Reshaping an antibody interface against the toxin RelE

The starting design is an antibody Fv modelled with both chains resting against the N-terminal region of RelE, a bacterial toxin. All effects on binding described here, like the structures themselves, are estimates from a structure prediction model rather than measurements.

Target sequence: MRIIAVKNLKEFWERHPQAKNSLKSWHDETKKANWNNTQDIKKRYIRADFLKNNRVIFDISGNRCRLVVEINYNFKIVFIKFIGTHKEYEEIDPEMINEY

Starting design: VH: EVQLQESGPSLVKPSQTLSLTCSVTGDYSEFDDNSWIRKFPGNKLEYMGYISNDGIKHYHPSLKSRISITRDTSKNQYYLQLNSVTTEDTATYYCARDHMKYWGQGTSVTVSS VL: DIVLTQSPATLSVTPGDSVSLSCRASQSVSDYLHWYQQKSHESPRLLIKYTSQSMSGIPSRFSGSGSGTDFTLSINSVETEDFGMYFCQQRHGKLYTFGGGTKLEIK

Backbone model:
């Protein structure tokens, strides 16, 4: 998959260094992945949540980090839409957030 | 260590296009970005925009009709174009790298007849 | 647009004084507030990121605090090398903005 807005991963792990290795692993695995549908994601990320408008929520670093993406399966693109702590995630609308 | 150097003209006439180059040396990360910032006479800083290494561009809304930020990854160079300049575009222009941690020395640009 | 208002505009002090520089945001920026120092004829230098995180090599006399809309840069026992301009910057959302600056000058 091609991943867009990856600078925001670094911005987050500089705030929260404990998440760095898990986010880099997610990034490297996703970059090599070829996802055609939500089932391909769920096979690898059992705890992923699937929302409307092709949005997916990943739990990273032992549920300390919430990563919201939007996926274009046709073009094989993953758009990072939000990254934050569990508490920060509770304050957003994951279906509508578009700050990146 | 990351090093940045701005280059370009020091004098531009009104209505012309200002073109600046930022040359970057040192460490590279796909998670980094390059920003352009300017300082007006009177010590006011303005964020102009960025380009990230994945190609995302963001421009200040007041400049969006006149600004272009581009890159040549093979040369590790980043470019600013500002069209239709006026005397109000007179400033010191900086490039910055990696979430504005590393800054160039700045280049002074005067817009005058 | 998020407006950052810095006060005072100029702060005149004697070396050894302790000072506080204020930055107020027109709406919440969470902790995405950063402090830069710019001395005469130099480029801006990042001092404090994310409200209170000191950059490597920054003297311990610099500290940041605050949250939401109200932020402070504190300098305990100002040294002669500290005189210059201080800017706050927010990076919350898509549009990044700077405060108008505080000039720290010798009395």
């Amino acid at each position: 998959m091609r991943i867009i807005a990856v600078k925001n991963l670094k911005e987050f792990w500089e705030r929260h260094p404990q998440a760095k290795n898990s986010l880099k692993s997610w990034h490297d695995e996703t970059k090599k992945a070829n996802w055609n549908n939500t089932q391909d994601i769920k096979k690898r990320y059992i705890r992923a949540d699937f929302l409307k408008n092709n949005r997916v929520i990943f739990d990273i670093s032992g549920n300390r980090c919430r990563l919201v993406v939007e996926i274009n399966y046709n073009f094989k693109i993953v758009f990072i839409k939000f990254i934050g702590t569990h508490k920060e995630y509770e304050e957003i609308d994951p279906e509508m957030i578009n700050e990146y | 260590e990351v090093q940045l150097q701005e280059s370009g003209p020091s004098l531009v006439k009104p209505s012309q296009t200002l073109s600046l180059t930022c040359s970057v040396t040192g460490d590279y990360s796909e998670f980094d970005d390059n920003s352009w910032i300017r300082k007006f006479p009177g010590n006011k800083l303005e964020y102009m925009g960025y380009i990230s290494n994945d190609g995302i561009k963001h421009y200040h809304p007041s400049l969006k009709s006149r600004i272009s930020i581009t890159r040549d990854t093979s040369k590790n160079q980043y470019y600013l174009q500002l069209n239709s300049v006026t005397t109000e575009d007179t400033a010191t222009y900086y490039c910055a790298r990696d979430h504005m941690k590393y800054w160039g020395q700045g280049t002074s640009v005067t817009v005058s007849s | 647009d998020i407006v950052l208002t810095q006060s005072p505009a100029t702060l005149s002090v004697t070396p050894g004084d302790s000072v506080s520089l204020s930055c107020r945001a027109s709406q919440s920026v969470s902790d995405y507030l950063h402090w830069y120092q710019q001395k005469s004829h130099e480029s801006p230098r990042l001092l404090i990121k994310y409200t209170s995180q000191s950059m490597s090599g920054i003297p311990s006399r610099f500290s940041g605090s605050g949250s939401g809309t109200d932020f402070t840069l504190s300098i305990n026992s100002v040294e002669t090398e500290d005189f210059g301009m201080y800017f706050c910057q927010q990076r919350h959302g898509k549009l990044y903005t700077f405060g108008g600056g505080t000039k720290l000058e010798i009395k």

Residues are numbered sequentially along each chain, not by an antibody numbering scheme. Heavy-chain CDR-H2 lies against target I4, A5, V6 and K7, where a strand leads into a helix. CDR-H1 and CDR-H3 meet that helix around target K7 and K10, and CDR-H1 also reaches helical H27 and K31. The light chain covers target E11, E14 and R15. Each candidate is built on the best design so far and compared with it.

The first candidate combines heavy-chain F31L and I56K, and predicted affinity falls sharply. F31, in CDR-H1, rests against target V6, K10, W13 and H27, while I56, in CDR-H2, covers I4 and A5. Leucine offers less surface than the ring, and lysine brings charge to a nonpolar patch. Either could be costly, but the model finds no reliable placement to inspect.

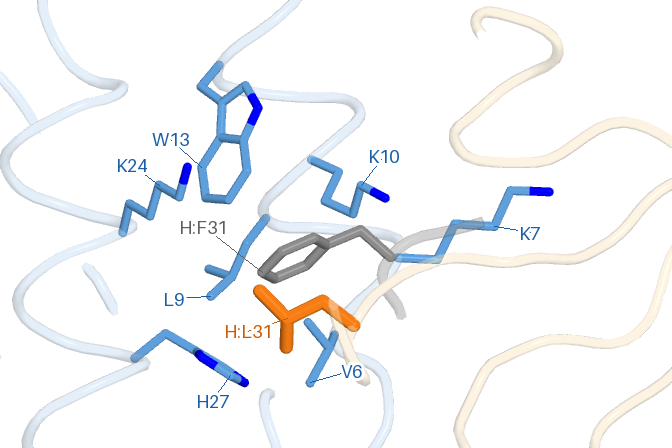
Heavy-chain F31L near target V6, K10, W13 and H27, with the old side chain gray, the new one orange and target residues blue. These views use one predicted model apiece and draw its polar contacts as dashes; the discussion ignores those that don't recur across predictions.

Heavy-chain D33E with I56F leaves predicted affinity essentially unchanged. F56 keeps the contacts with target I4 and A5 and adds Y100. In CDR-H1, E33 still lies against target K7 but lacks aspartate's salt bridge, and heavy-chain K101 loses its bridge to E14. Gains and losses may cancel, and neither mutation is kept.

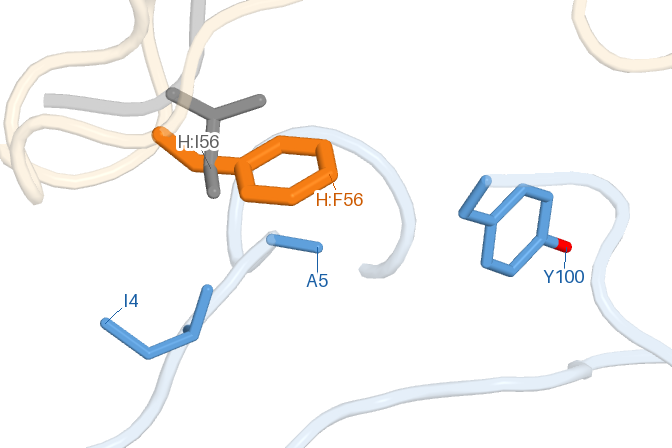
Heavy-chain I56F beside target I4, A5 and Y100.

Heavy-chain F31W together with D98Y is expected to hurt badly. D98, in CDR-H3, pairs with target K10, which F31 also touches. Two enlarged side chains may crowd that lysine while removing a charge partner, though the variant's position on the target is too uncertain to tell.

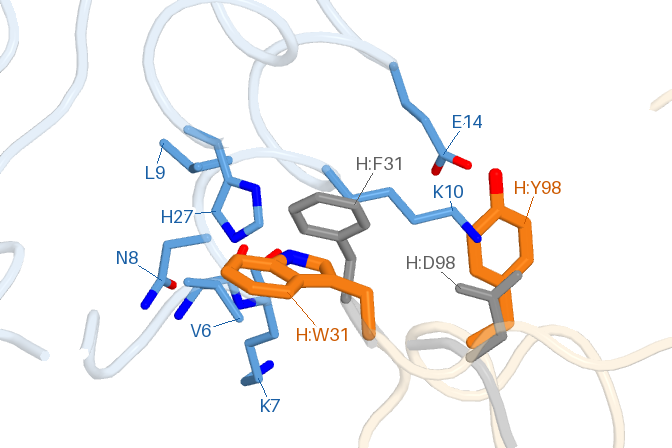
Heavy-chain F31W and D98Y laid onto the earlier design's pose, near target V6, K10, E14 and H27.

With heavy-chain D54V and light-chain K94N, predicted affinity decreases steeply. D54, in CDR-H2, hydrogen bonds to the backbone of target A5 and V6, which a valine side chain cannot do. K94, in CDR-L3, lies against target E99. No dependable complex emerges, so the lost backbone bonds are only a plausible cause.

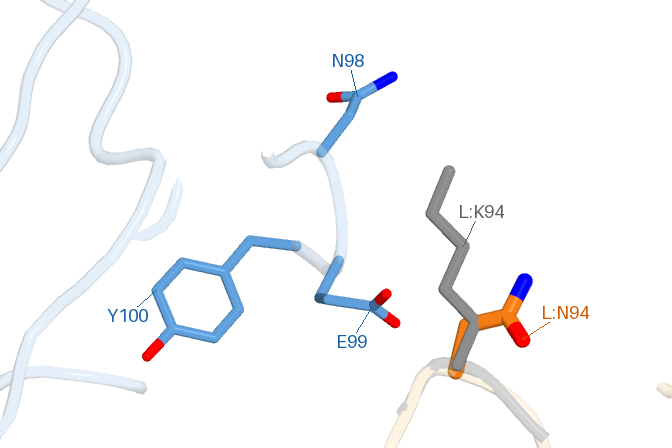
Light-chain K94N laid onto the earlier design's pose, near target N98, E99 and Y100.

Next come heavy-chain D32W and S52G, and predicted affinity falls a long way. Tryptophan removes the salt bridge from CDR-H1 to target K10, while glycine removes the CDR-H2 side chain touching K7. The model cannot settle on a binding mode, perhaps because both lysines lose support at once.

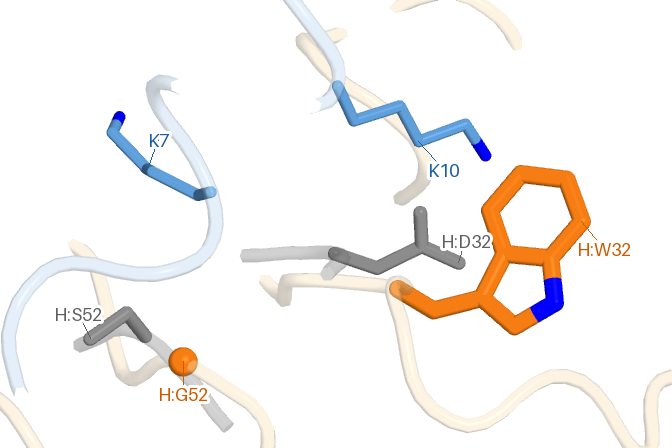
Heavy-chain D32W and S52G with target K7 and K10.

Pairing heavy-chain D54W with H99Y also brings a large decrease in predicted affinity. H99, in CDR-H3, sits against target K7, K10 and E11 and hydrogen bonds to the K7 backbone. Tyrosine may be too large there, and tryptophan cannot reproduce the carboxylate bonds of D54. No trustworthy structure results, and the starting design remains the best so far.

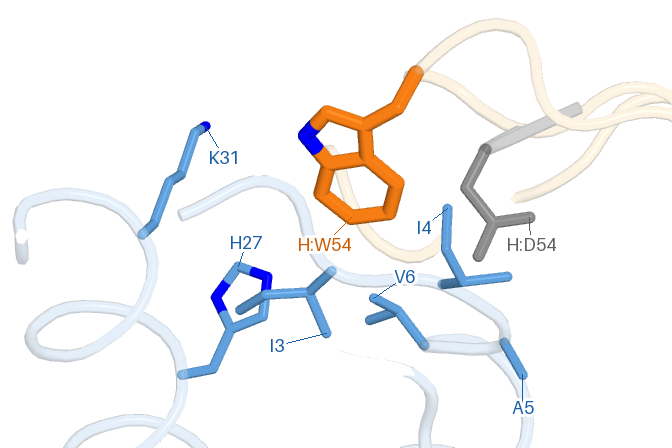
Heavy-chain D54W near target I4, A5 and V6.

For heavy-chain H99Q with light-chain H92K, predicted affinity rises. Q99 gives up histidine's contacts with target K7 and K10, stays against E11 and forms a hydrogen bond to E14. A flexible amide that both donates and accepts hydrogen bonds plausibly suits this mixture of charges. Light-chain position 92, in CDR-L3, has no persistent target contact before or after, although an indirect contribution cannot be excluded. Both mutations are carried forward.

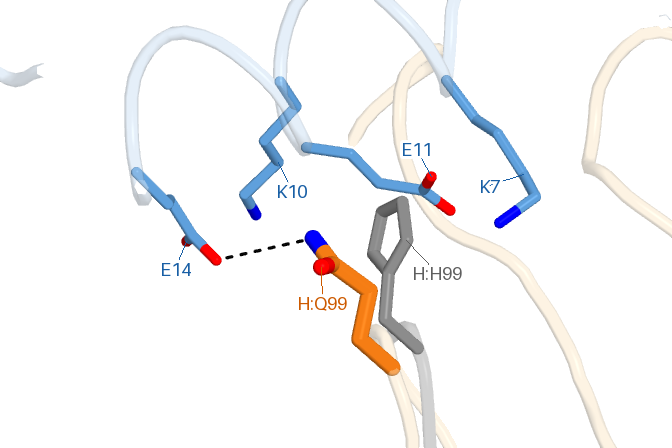
Heavy-chain H99Q among target K7, K10, E11 and E14.

Heavy-chain F31Y plus D98G is expected to help. Y31 retains the ring's contacts with target V6, K10, W13 and H27, reaches L9 and adds a hydrogen bond to H27, while heavy-chain E30 loses its own bond to that histidine. G98 only grazes target K10: the salt bridge is gone, but so is a negative charge uncomfortably near E14. Heavy-chain Q99 now bonds to K10 and E11 instead of E14. The gain could come from the hydroxyl, this rearrangement or both, and the pair joins the best design so far.

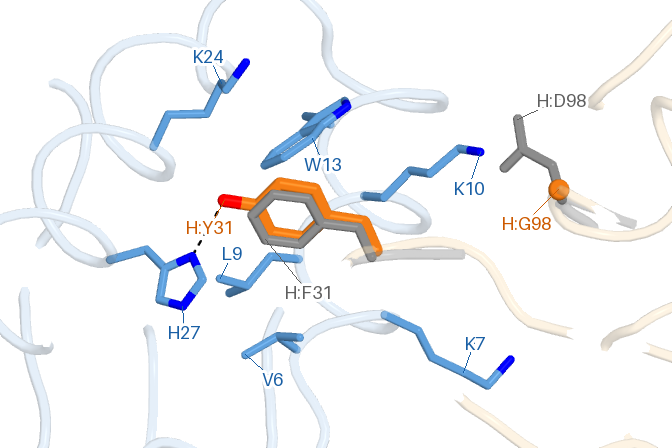
Heavy-chain F31Y and D98G near target V6, L9, K10, W13 and H27.

Heavy-chain I56A and light-chain Y50T produce a steep fall in predicted affinity. Light-chain Y50, in CDR-L2, lies across target E14 and R15 and bonds to the E11 backbone, a reach threonine lacks. Alanine likewise offers less cover for target I4 and A5. Shrinking both probably removes too much surface, and the model no longer docks the antibody convincingly.

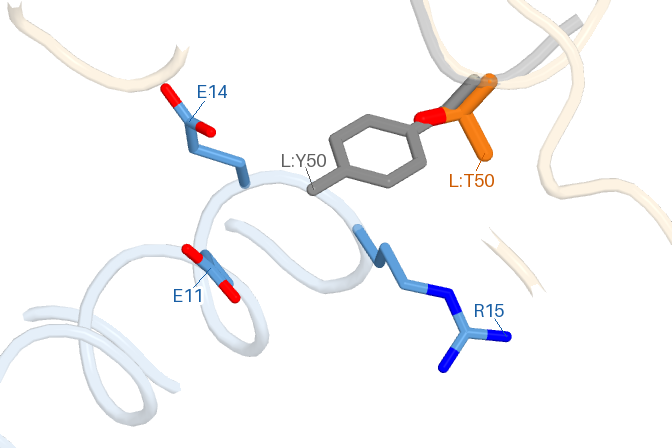
Light-chain Y50T laid onto the earlier design's pose, beside target E11, E14 and R15.

When heavy-chain Y31N accompanies light-chain Y32E, predicted affinity decreases greatly. Asparagine lacks the broad ring that meets target V6 and W13. Light-chain Y32, in CDR-L1, both rests on target R15 and hydrogen bonds to it. Glutamate might seem a natural partner for arginine, but no credible complex forms, suggesting that charge does not make up for these two rings.

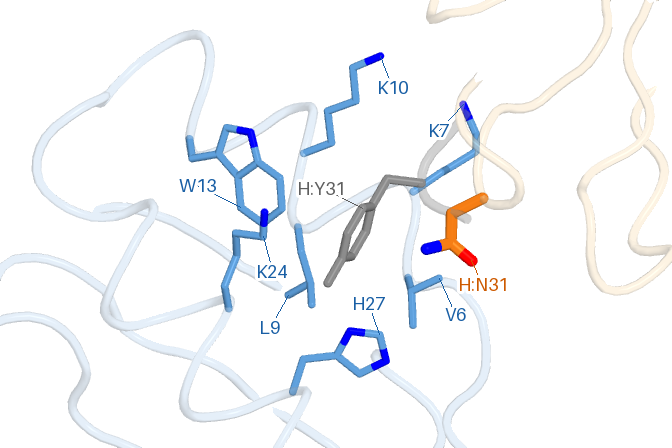
Heavy-chain Y31N laid onto the earlier design's pose, near target V6, K10, W13 and H27.

Heavy-chain Y31T with light-chain S30N is expected to hurt severely, and the binding arrangement becomes uncertain. Light-chain S30, in CDR-L1, only brushes target R15, so suspicion falls mainly on position 31. Threonine has a hydroxyl but seems too short to span the surface from target V6 to H27.

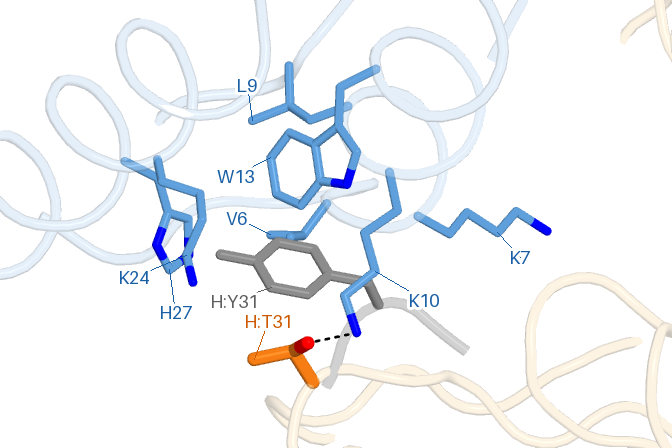
Heavy-chain Y31T near target V6, K10, W13 and H27.

With heavy-chain S52T and D54E, predicted affinity increases. S52 makes only a glancing contact with target K7 at this stage, whereas T52, with its extra methyl group, sits against it. E54 keeps the hydrogen bond to the target V6 backbone, trades the bond to A5 for packing, and uses its own backbone to bond to R2. Elsewhere, light-chain Y50 and Y96 gain hydrogen bonds to target E14 and K7, respectively, while heavy-chain Y31 loses touch with L9. These modest enlargements may seat the whole Fv better, and both are kept.

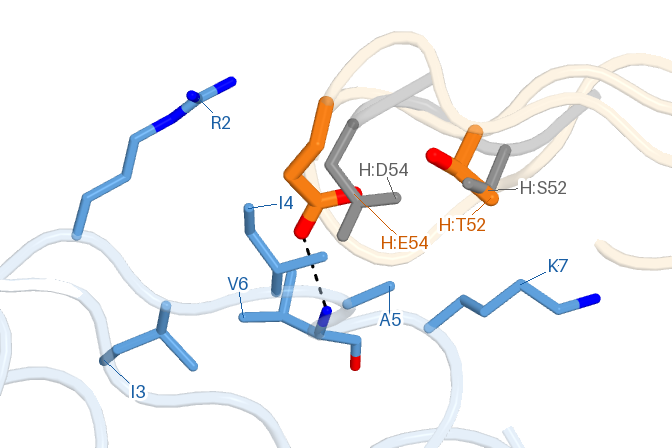
Heavy-chain S52T and D54E along target R2, A5, V6 and K7.

Predicted affinity falls heavily for heavy-chain Y50T with E54V. Heavy-chain Y50, in CDR-H2, supports target K7, which threonine may not reach. Valine at 54 again removes a carboxylate facing the target backbone. The model offers no firm placement from which to separate the effects.

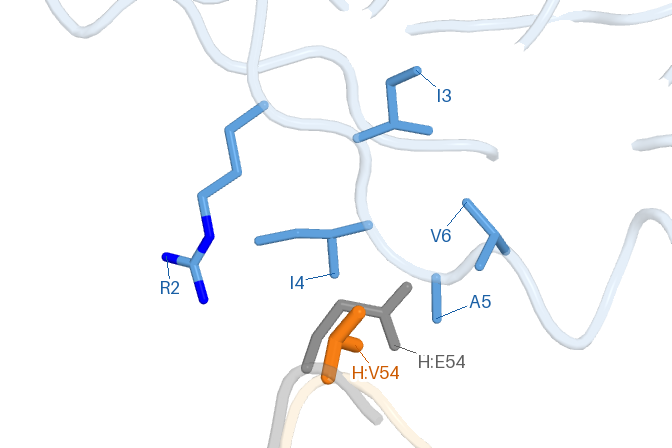
Heavy-chain E54V laid onto the earlier design's pose, near target R2, A5 and V6.

Light-chain M55V and L95P make no appreciable difference to predicted affinity. Neither position, in CDR-L2 and CDR-L3 respectively, holds a lasting target contact before or after. The hydrogen bonds from light-chain Y50 to target E14 and from Y96 to K7 disappear, so those bonds may not be decisive. The mutations are not adopted.

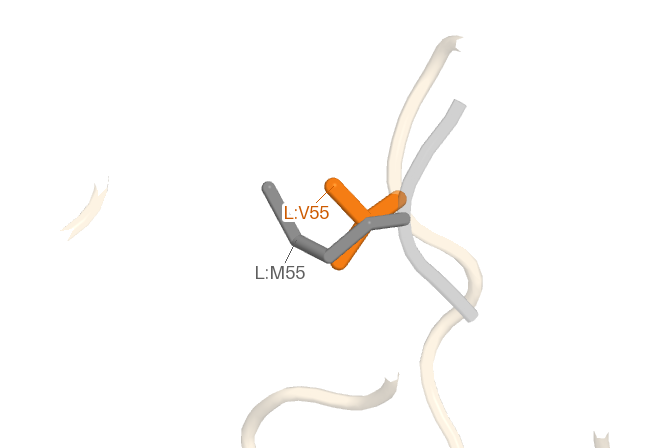
Light-chain M55V, with no target residue close enough to be drawn.

Heavy-chain Y31E with G98N is expected to hurt substantially. Glutamate replaces a ring with a charge beside target V6 and W13, and asparagine restores a side chain near K10. Lost aromatic packing is a reasonable explanation, though the complex is too poorly defined to confirm it.

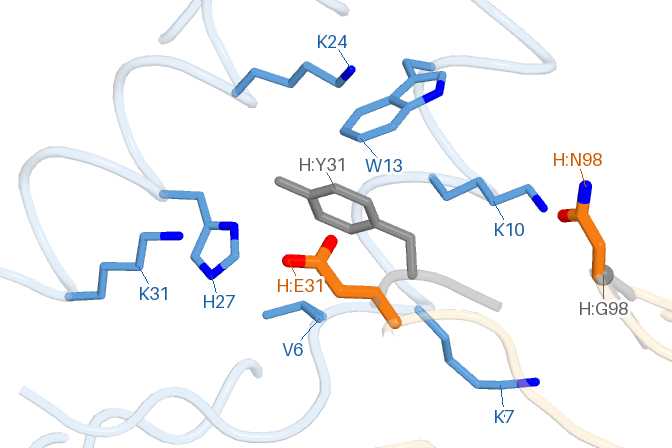
Heavy-chain Y31E and G98N laid onto the earlier design's pose, near target V6, K10, W13 and H27.

Making Y50F in both the heavy chain and the light chain causes a large fall in predicted affinity. Here the antibody still docks, and both rings keep their packing: heavy-chain F50 against target K7, light-chain F50 against E14 and R15. The light-chain hydrogen bonds to E14 and the E11 backbone vanish, however, and heavy-chain Q99 loses contact with K10. Since the E14 bond was lost earlier at no evident cost, the backbone bond may matter more, although either missing hydroxyl could contribute.

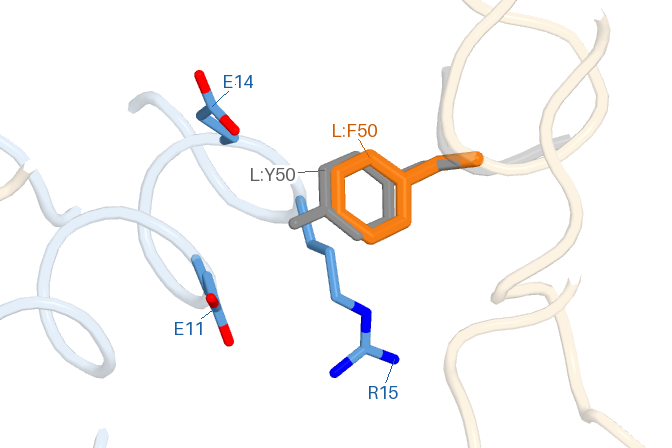
Light-chain Y50F beside target E11, E14 and R15.

For heavy-chain E54D with Q99L, predicted affinity decreases. D54 retains the contacts with target A5 and V6 but loses the bond to R2. L99 lies against target K7, K10, E11 and E14, yet cannot make glutamine's hydrogen bonds to K10 and E11. Broader nonpolar contact may be a poor exchange among charged residues, though the change at 54 could share the blame.

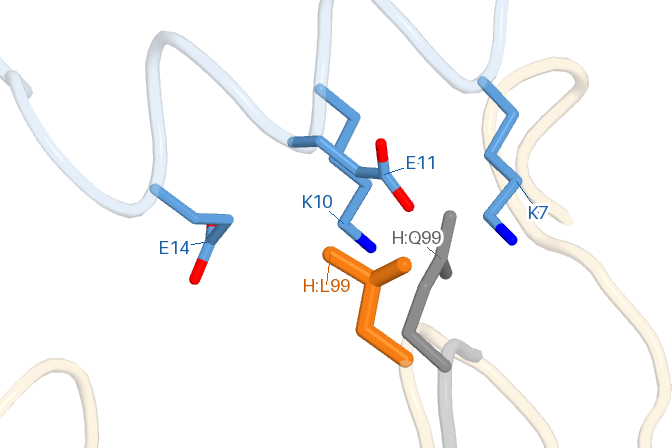
Heavy-chain Q99L among target K7, K10, E11 and E14.

Light-chain Y50T combined with Y96G is expected to hurt greatly. Threonine gives up the ring and long reach that serve target E11, E14 and R15, while glycine strips CDR-L3 of the side chain bonding to K7. The model loses any clear docking arrangement, consistent with the earlier candidate carrying light-chain Y50T.

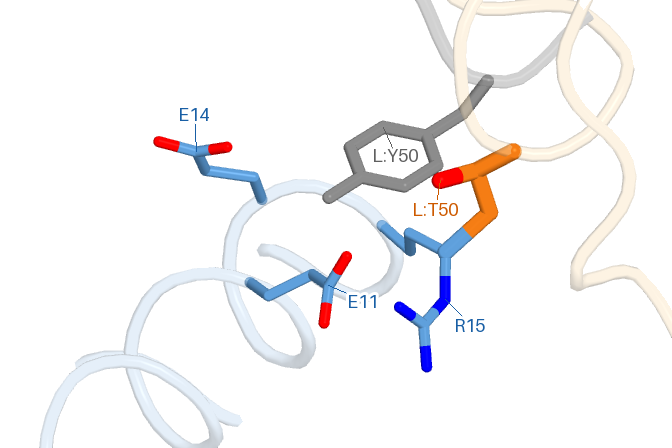
Light-chain Y50T near target E11, E14 and R15.

The best design overall carries heavy-chain F31Y, S52T, D54E, D98G and H99Q, plus light-chain H92K. Its predicted affinity is far higher than that of the starting design, and its interface is modelled with confidence.

Final design: VH: EVQLQESGPSLVKPSQTLSLTCSVTGDYSEYDDNSWIRKFPGNKLEYMGYITNEGIKHYHPSLKSRISITRDTSKNQYYLQLNSVTTEDTATYYCARGQMKYWGQGTSVTVSS VL: DIVLTQSPATLSVTPGDSVSLSCRASQSVSDYLHWYQQKSHESPRLLIKYTSQSMSGIPSRFSGSGSGTDFTLSINSVETEDFGMYFCQQRKGKLYTFGGGTKLEIK

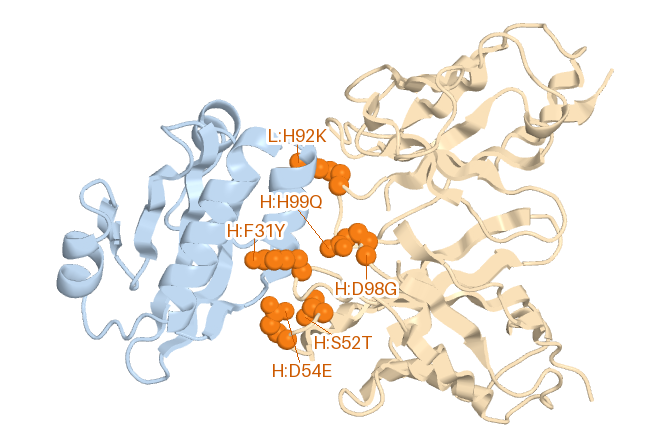
The whole final complex, with the target pale blue, the binder pale orange and side chains that differ from the start shown as orange spheres.

Because the mutations come in pairs, the preferences at individual positions remain inferences. On the heavy chain, the predictions favor a tyrosine-sized ring at 31, covering target V6, K10 and W13 and bonding to H27. They favor a carboxylate at 54 facing the target backbone around V6, with glutamate there accompanied by threonine at 52 against K7. Position 56 appears to want a substantial hydrophobic side chain over target I4, and 99 a flexible amide between K10 and E11, with glycine beside it at 98. Heavy-chain Y50 stays against target K7, while E30, D32 and D33 pair with K31, K10 and K7, respectively.

On the light chain, the predictions favor keeping Y50, hydroxyl included, across target E11, E14 and R15, and Y32 against R15. Light-chain D31 and K49 supply opposite charges for R15 and E14. The changes to avoid are shrinking the interface tyrosines, enlarging heavy-chain 31 to tryptophan, and putting nonpolar groups where heavy-chain 54 and 99 make hydrogen bonds. In these models, RelE is best met by aromatic packing joined to well-placed polar groups.